Q: The target is ribosome-binding factor A from a Gammaproteobacteria bacterium.

Target sequence: MPKEYGRNRRVADVIQRELASLIQKYVQDAGSGLITISTIDVSPDLRNARIYVTCMGNQLAKETIINDLNELAGQFRHELAQTSTMRSVPKLDFRFDTALERANHLTSLIDSLHNEKKDGS

Starting minibinder: DLIEIIRIELKAIRELIDRVNEQDRIMREKGVYNDSIRRNFKEMLSELYKQEKKLEKLLKEFEEEQ

Structure prediction before any mutation:
């Protein structure tokens, strides 16, 4: 392991371990399904964390889920402060991870181009 | 460049697969696990592996046509 394992990386690891279960605890009755944390970017000054999530089995729209998560950000921050050794928990900002959607779009676009070549004979 | 775009998206999908598997492991360790959570993990991984296979196939096809 590198000697310069950054403090922002260590904070991200703590959040990764602790936040997923807190999310399920507070939103499991809201039709959110499974919410998975994919990437956490902690700012160099350790004051802000951007939390990228994906979801599966949700009945709510993803925009509603993100809004709900961000409305709960203060509660999550409070819970993390009580269960971790961090003296200061960064502010949390939740966003969707778009990787699956981008892959679906790319593969669909390529399939559409194959169909257009066939039709445009 | 389309080949490079496909490579970037394939890498992103593979990283997401790794993250989902890691969260599955963590939630099992914490005892926050039931049949609904298990089913949703399986469904999410199934969709991710499906896209991984599609991207791998496309990448191979375009690389062979160069």
């Amino acid at each position: 392991m590198p000697k310069e394992y950054g403090r922002n990386r260590r904070v991200a690891d703590v959040i990764q371990r602790e936040l997923a279960s807190l999310i399920q605890k507070y939103v499991q009755d809201a039709g959110s399904g499974l919410i998975t944390i994919s990437t956490i970017d902690v700012s160099p000054d350790l004051r802000n964390a951007r939390i990228y999530v994906t979801c599966m089995g949700n009945q709510l729209a993803k925009e509603t889920i993100i809004n709900d998560l961000n409305e709960l950000a203060g509660q999550f921050r409070h819970e993390l402060a009580q269960t971790s050794t961090m003296r200061s928990v960064p502010k949390l900002d939740f966003r969707f991870d778009t990787a699956l959607e981008r892959a679906n779009h790319l593969t669909s676009l390529i399939d559409s181009l194959h169909n257009e070549k066939k039709d445009g004979s | 460049d389309l080949i490079e775009i496909i490579r970037i998206e394939l890498k992103a999908i593979r990283e997401l697969i790794d993250r989902v598997n890691e969260q599955d492991r963590i939630m099992r360790e914490k005892g926050v696990y039931n049949d609904s959570i298990r089913r949703n993990f399986k469904e999410m991984l199934s969709e991710l592996y499906k896209q991984e296979k599609k991207l791998e196939k496309l990448l191979k096809e375009f690389e062979e046509e160069q």

None of these binders has been made or tested, so all structures and binding effects are computed predictions.

What happens in the first step, with binder substitutions Q23→T, N40→V, E43→D and M44→R?

A: They are predicted to destabilize the complex. Binder Q23 hydrogen-bonds to the backbone of target I35 and I37, and the shorter threonine loses both bonds. Binder M44 lies across target L34, T36, T54, C55 and M56; arginine bonds to the C55 backbone but leaves L34, T36 and T54. Either loss could matter, and the starting design remains the current lead.

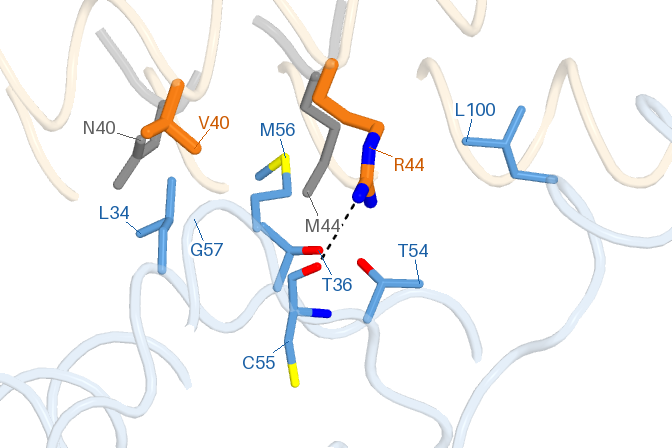
Binder M44→R and N40→V near target L34, T36 and M56, with old side chains in gray, new ones in orange and target residues in blue. In every panel, a dashed line is a polar contact in that particular model; the text goes by what most predictions agree on, which may be fewer bonds.

Q: How about I5→L, E9→N, E43→A and L55→A?

A: Strong destabilization is predicted, and the binder cannot be placed reliably, so its new contacts are unknown. Asparagine lacks the charge that pairs binder E9 with target R102, while the alanines shorten side chains that rest on target M56 and T107.

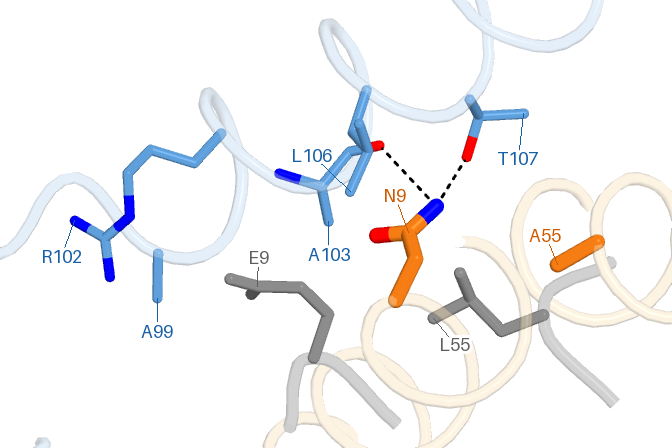
Binder E9→N and L55→A beside target R102, L106 and T107.

Q: What do I5→V, F41→Y, L48→G and Q51→R do?

A: This step is expected to destabilize the complex. Binder V5 and Y41 keep their predecessors' partners, but G48 hardly reaches target L100, which leucine covers. Binder R51 trades glutamine's hydrogen bonds with target N104 and T107 for one to the L100 backbone. Glycine may also loosen the binder's second helix.

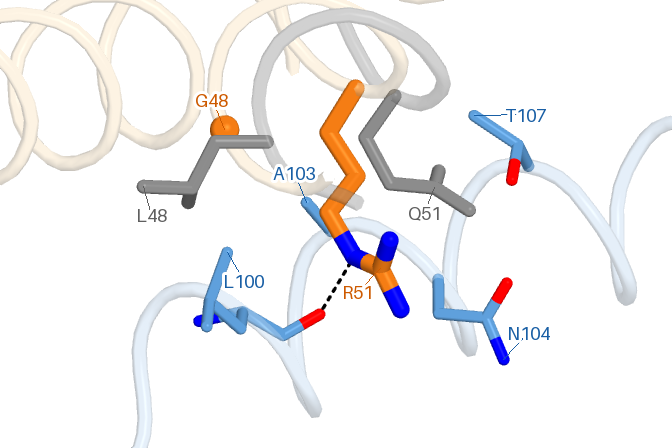
Binder Q51→R and L48→G with target L100, N104 and T107.

Q: And E9→R, E29→D and K30→R, all in the first helix?

A: The complex is predicted to be much less stable. Binder position 9 now puts a positive charge beside target R102, its former salt-bridge partner. The shorter binder D29 loses the bridge to target R17, and binder R30, though still paired with target E18, brings like charge near R17. Repulsion is a plausible cause.

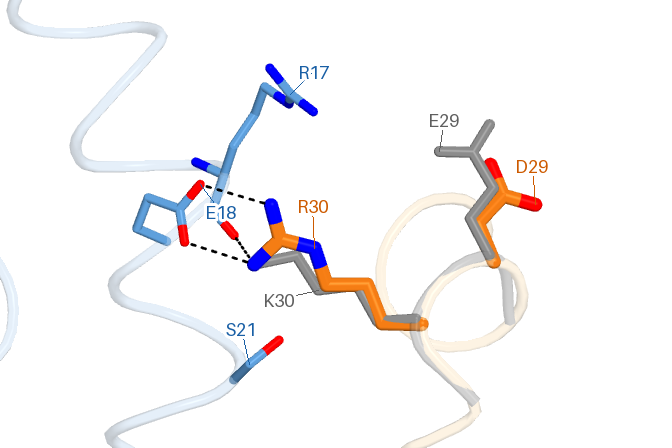
Binder K30→R and E29→D near target R17, E18 and S21.

Q: What about L48→F and L55→M in the second helix?

A: The pair is predicted to destabilize the complex. Phenylalanine still rests on target L100, while methionine shifts from target T107 to A103. Elsewhere binder V20 loses target T36, but other contacts form, so the contacts offer no clear explanation.

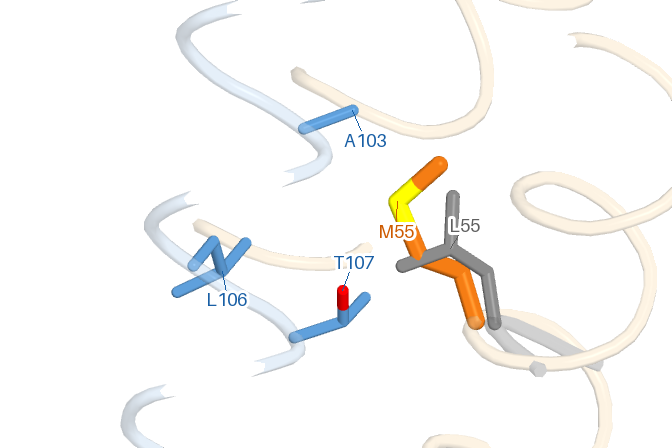
Binder L55→M among target A103, L106 and T107.

Q: How does the binder fare with E9→T, Q23→L, E43→Q and E47→S?

A: A large loss of stability is predicted, with no dependable bound arrangement. Threonine cannot keep the salt bridge to target R102, and leucine's side chain cannot hydrogen-bond to target I35 and I37. Two widely separated anchors may be failing together.

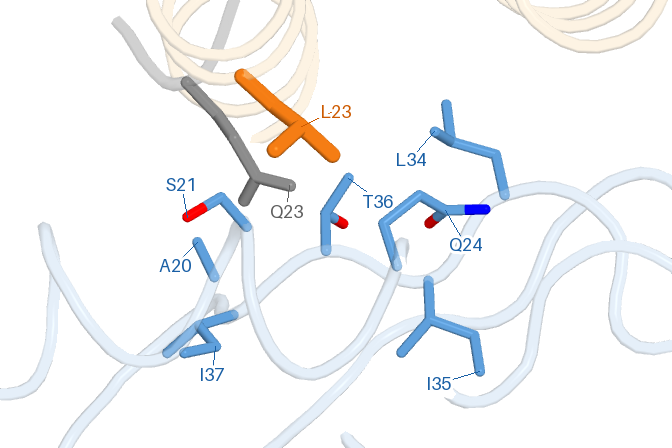
Binder Q23→L near target A20, I35, T36 and I37.

Q: What follows from E9→P and F41→D?

A: They are predicted to destabilize the complex severely, leaving the binder's position uncertain. Proline removes the charge facing target R102 and tends to disrupt a helix. Aspartate puts a charge where binder F41 meets the hydrophobic target L34. Either could be responsible.

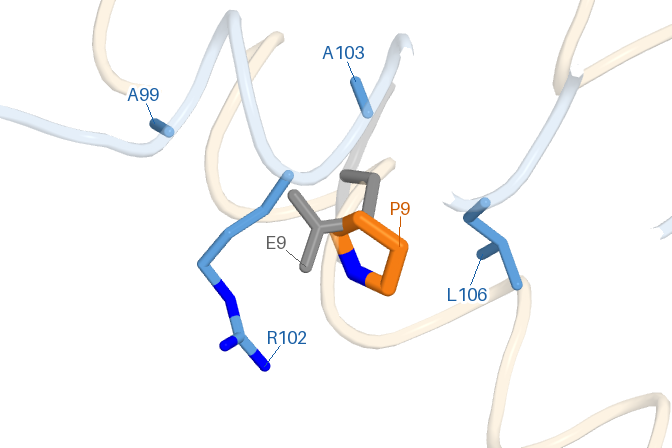
Binder E9→P beside target R102, A103 and L106.

Q: And the combination E9→Q, Q23→L, R25→V and Q51→E?

A: The prediction is again a far less stable complex, without a trustworthy geometry. Valine removes a positive charge near target R17, but any relief is apparently outweighed. The other substitutions remove the groups that pair with target R102 and the I35 and I37 backbone, and alter the hydrogen-bond partner of target N104 and T107.

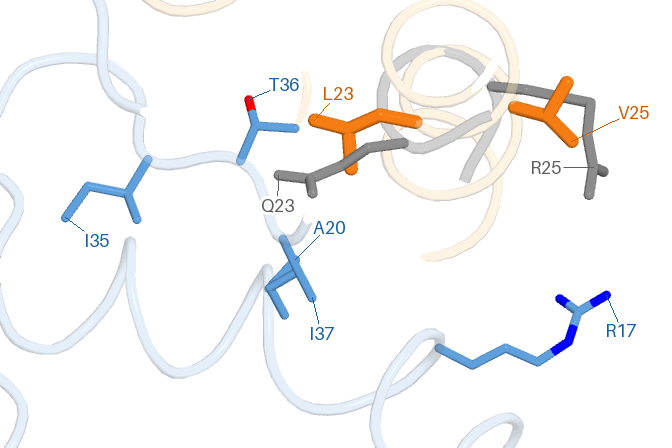
Binder Q23→L and R25→V, overlaid on the earlier design's pose, near target R17, I35 and I37.

Q: What is the effect of I6→V, K30→Q, N40→W and M44→I?

A: They are expected to destabilize the complex. Binder W40 spreads over target G33, L34, M56 and G57, but binder I44 keeps only target M56 from methionine's broad patch. Binder Q30 also loses lysine's bonds to target R17 and E18. The tryptophan's added surface seems not to compensate.

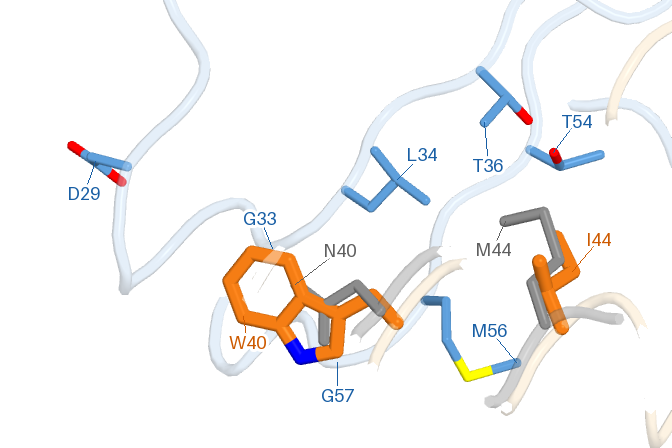
Binder M44→I and N40→W against target G33, L34, T54 and M56.

Q: How do Q23→H, K30→L and M44→V compare with the current lead?

A: The modelled complex is greatly destabilized. Histidine keeps the backbone bond to target I37 but loses I35, and leucine exchanges polar links with target R17 and E18 for contact with S21. Valine reaches only target L34 and M56, suggesting, as isoleucine does, that a branched side chain cannot match methionine's reach here.

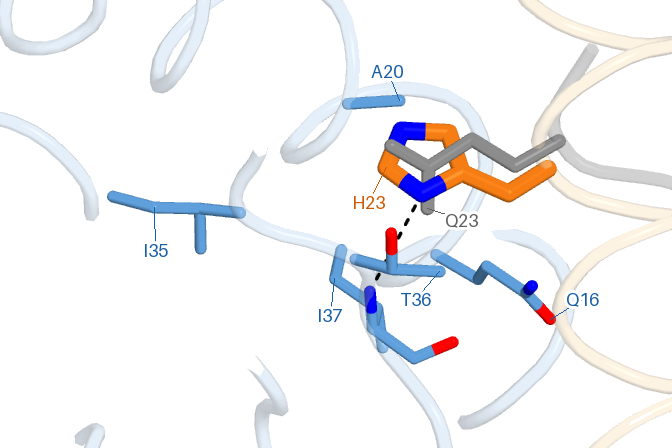
Binder Q23→H beside target I35, T36 and I37.

Q: What about R25→M, E29→L and E43→D?

A: Predicted stability is essentially unchanged, so the starting design stays. Target R17 loses both a repulsive neighbor, binder R25, and a salt-bridge partner, binder E29, and those effects may cancel. Aspartate keeps the contact with target M56.

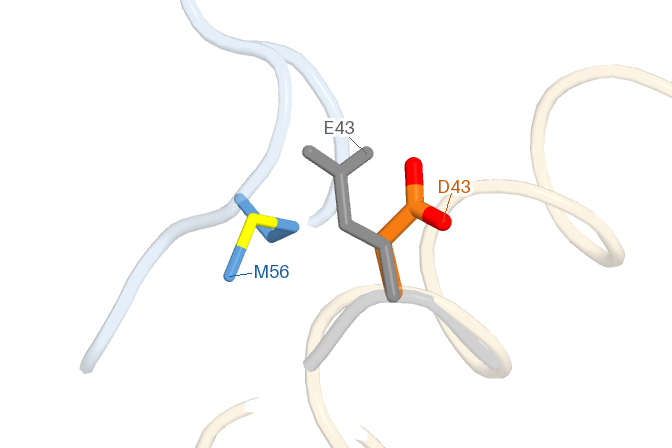
Binder E43→D next to target M56.

Q: What happens with D1→S, E15→R, Q23→M and M27→Y?

A: This step is predicted to stabilize the complex, and all four substitutions enter the current lead. Binder M23 gives up glutamine's backbone bonds but nestles against target Q16, A20 and I37. Binder Y27, where methionine only grazes target Q24, now contacts target A20 and Q24 and bonds to the I35 backbone. Tyrosine may thus take over part of glutamine's job, though neither substitution is isolated. Binder S1 and R15 make no lasting contact here.

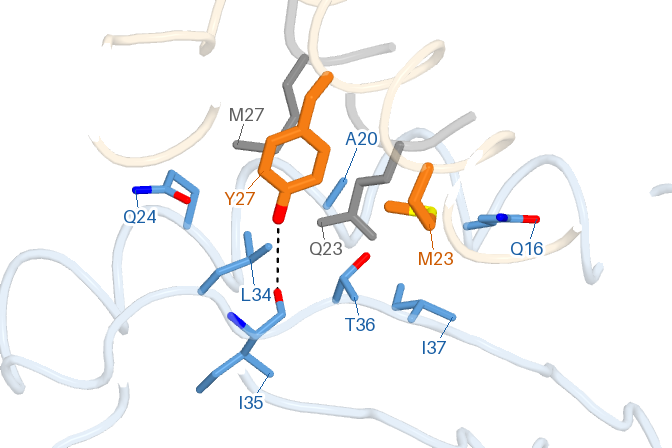
Binder Q23→M and M27→Y with target Q16, A20, Q24, I35 and I37.

Q: On that design, what do V32→M and N40→L do?

A: They are predicted to stabilize the complex further, and both are kept. In the binder's loop, V32 only brushes target S21, whereas methionine lies along target A20, S21 and Q24, with a backbone hydrogen bond to Q24. Binder L40 adds target G33 to the existing L34 and M56 contacts, and probably suits that nonpolar surface better than asparagine. Farther away, binder F62 gains target I110.

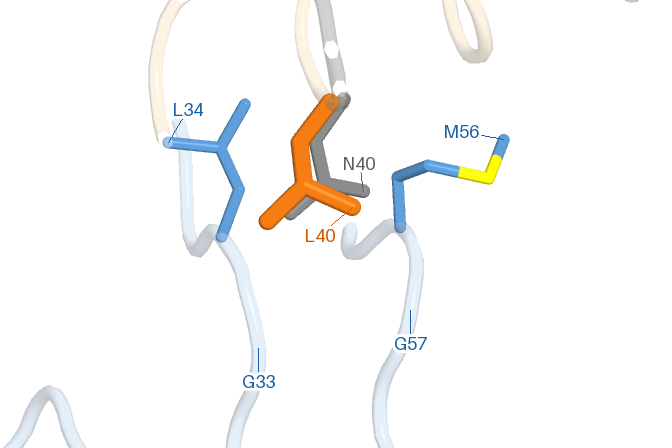
Binder N40→L against target G33, L34 and M56.

Q: And E47→G with E61→A in the second helix?

A: Destabilization is predicted, so neither is retained. Both glutamates are marginal at the interface, binder E47 near target M56 and L100 and binder E61 near target H114. Their contacts explain little, but glycine may weaken the helix, and binder M32 loses its backbone bond to target Q24.

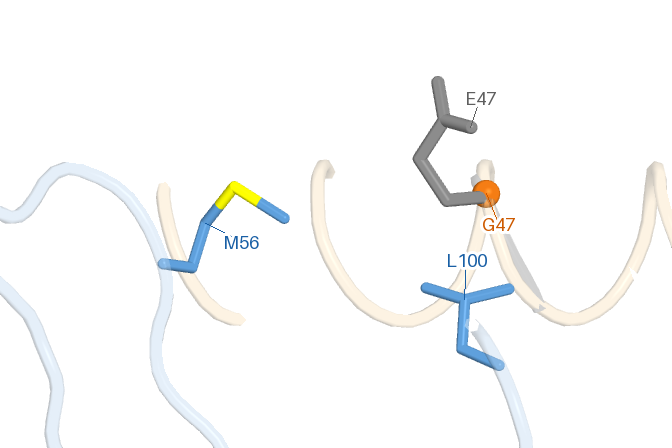
Binder E47→G near target M56 and L100.

Q: How about I13→W, I37→T, F41→Y and Q51→Y?

A: These are predicted to destabilize the complex sharply, and no reliable placement emerges. In the current lead, binder I13 and Q51 both sit against target L100 and A103, where large rings may not fit. Threonine also offers less hydrophobic surface to target L34 than binder I37 does.

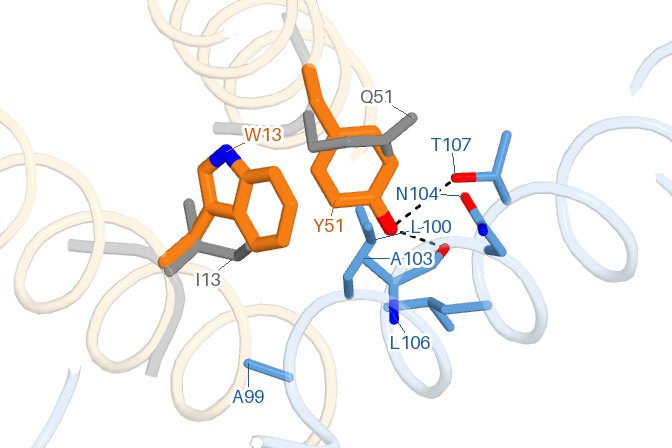
Binder Q51→Y and I13→W around target L100, A103, N104 and T107.

Q: What comes of E22→K and F62→Y?

A: The complex is predicted to be about as stable as before, and the current lead stands. Reversing the charge at binder position 22 swaps a salt bridge with target R17 for one with target D13, plus a hydrogen bond to Q16. Tyrosine holds target I110 more loosely than phenylalanine, perhaps offsetting any gain.

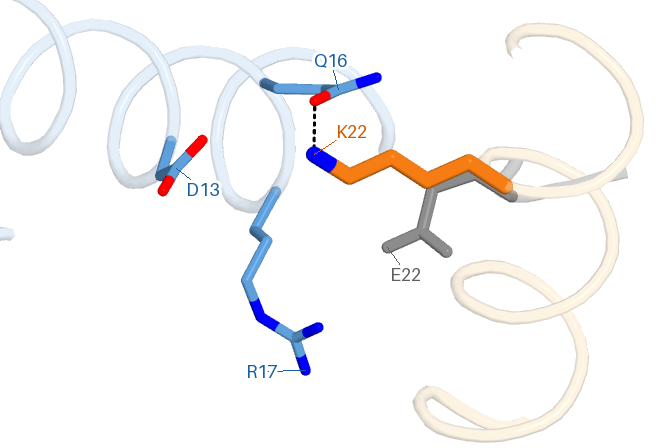
Binder E22→K among target D13, Q16 and R17.

Q: What about L16→T, K30→F and F62→Y?

A: Together they are expected to destabilize the complex, and are dropped. Threonine turns a packing contact with target D97 into a hydrogen bond, and tyrosine bonds to target H114. However, binder F30 loses lysine's bond to the target R17 backbone, and binder M32 loses its bond to target Q24. Loosening around the binder's loop may outweigh the gains.

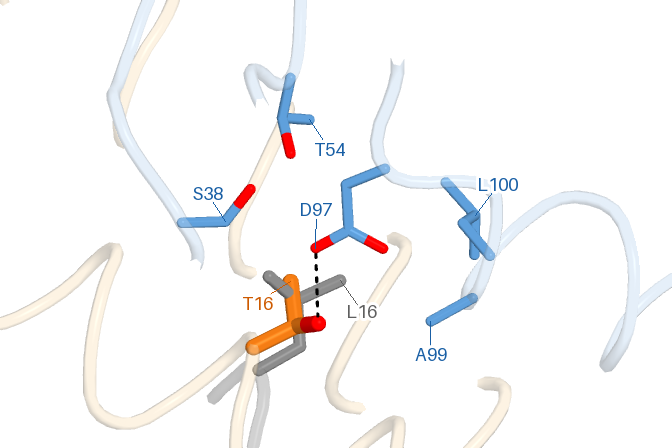
Binder L16→T near target S38, T54 and D97.

Q: And L16→T with R19→G and K54→R?

A: Stabilization is predicted, and all three join the current lead. Binder T16 again bonds to target D97. Glycine removes a positive charge near target R9 and makes a backbone hydrogen bond to target Q16. Binder R54 keeps lysine's contact with target T107, adding a hydrogen bond there and a salt bridge to target D111. Binder R15 now also pairs with target D41. Better charge matching is a likely contributor; L16→T, present in both a predicted loss and a gain, cannot be credited alone.

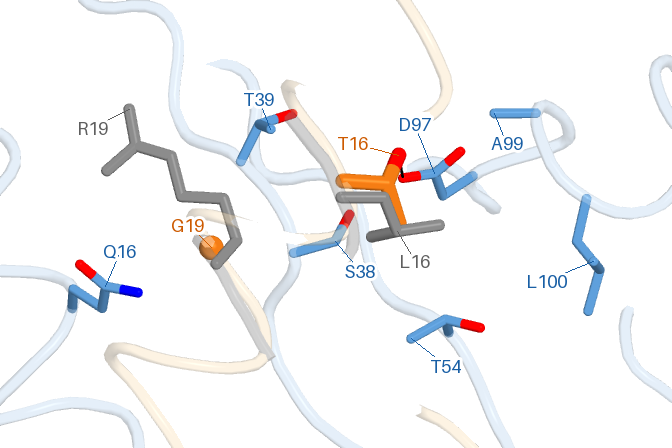
Binder L16→T and R19→G with target Q16, S38 and D97.

Q: What do L2→I and E22→K do?

A: They leave predicted stability about level and are not carried forward. Isoleucine settles on target I110, which leucine only skims, and lysine adds a salt bridge to target D13 while staying against Q16. Binder E47 loses target L100, but the contacts do not clearly explain why the additions bring no benefit.

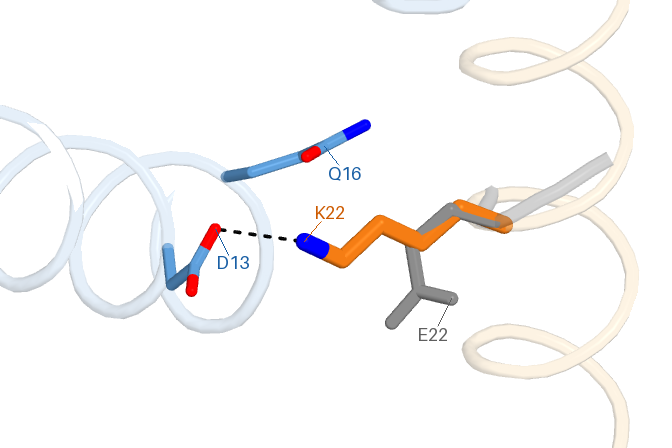
Binder E22→K beside target D13 and Q16.

Q: Which design is best overall?

A: The one carrying D1→S, E15→R, L16→T, R19→G, Q23→M, M27→Y, V32→M, N40→L and K54→R. It is predicted to form a far more stable complex than the starting design, with a confidently modelled interface.

Final sequence: SLIEIIRIELKAIRRTIDGVNEMDRIYREKGMYNDSIRRLFKEMLSELYKQEKRLEKLLKEFEEEQ

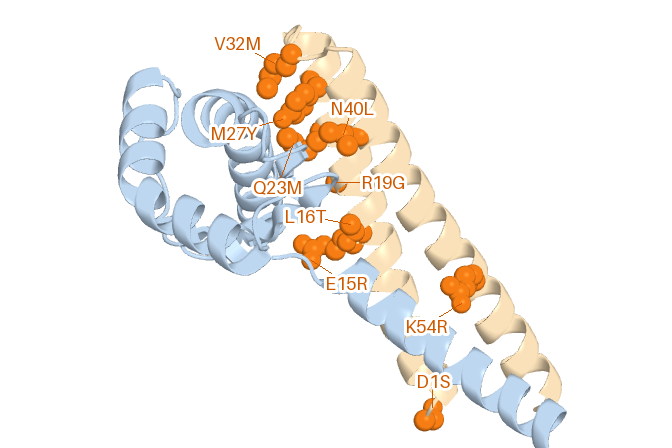
The whole final complex, with the target in pale blue, the binder in pale orange and side chains that differ from the start as orange spheres.

Q: What does this target want from a binder?

A: Since substitutions always come in groups, individual preferences are inferred. The predictions favor hydrophobic cover over target L34 and M56, supplied by binder I37, L40, F41 and the long, flexible M44. They also favor methionines at binder positions 23 and 32 along the target helix from Q16 to Q24, accompanied by binder Y27, which ends up against target L34, and binder K30 bonding to the target R17 backbone.

Along target A99 to D111, they favor aliphatic side chains at binder positions 5, 13, 48, 55 and 58, a hydrogen-bonding glutamine at 51, and complementary charges: binder E9 opposite target R102 and binder R54 opposite target D111. Elsewhere, the favored design pairs binder R15 with target D41 and has no charge at binder position 19.

The predictions argue most consistently against replacing binder E9, as every step that does so is strongly destabilizing. They also disfavor combinations with branched or charged residues at binder position 44, large rings at 13 and 51, or glycine at 47 or 48, even though glycine is accommodated at 19.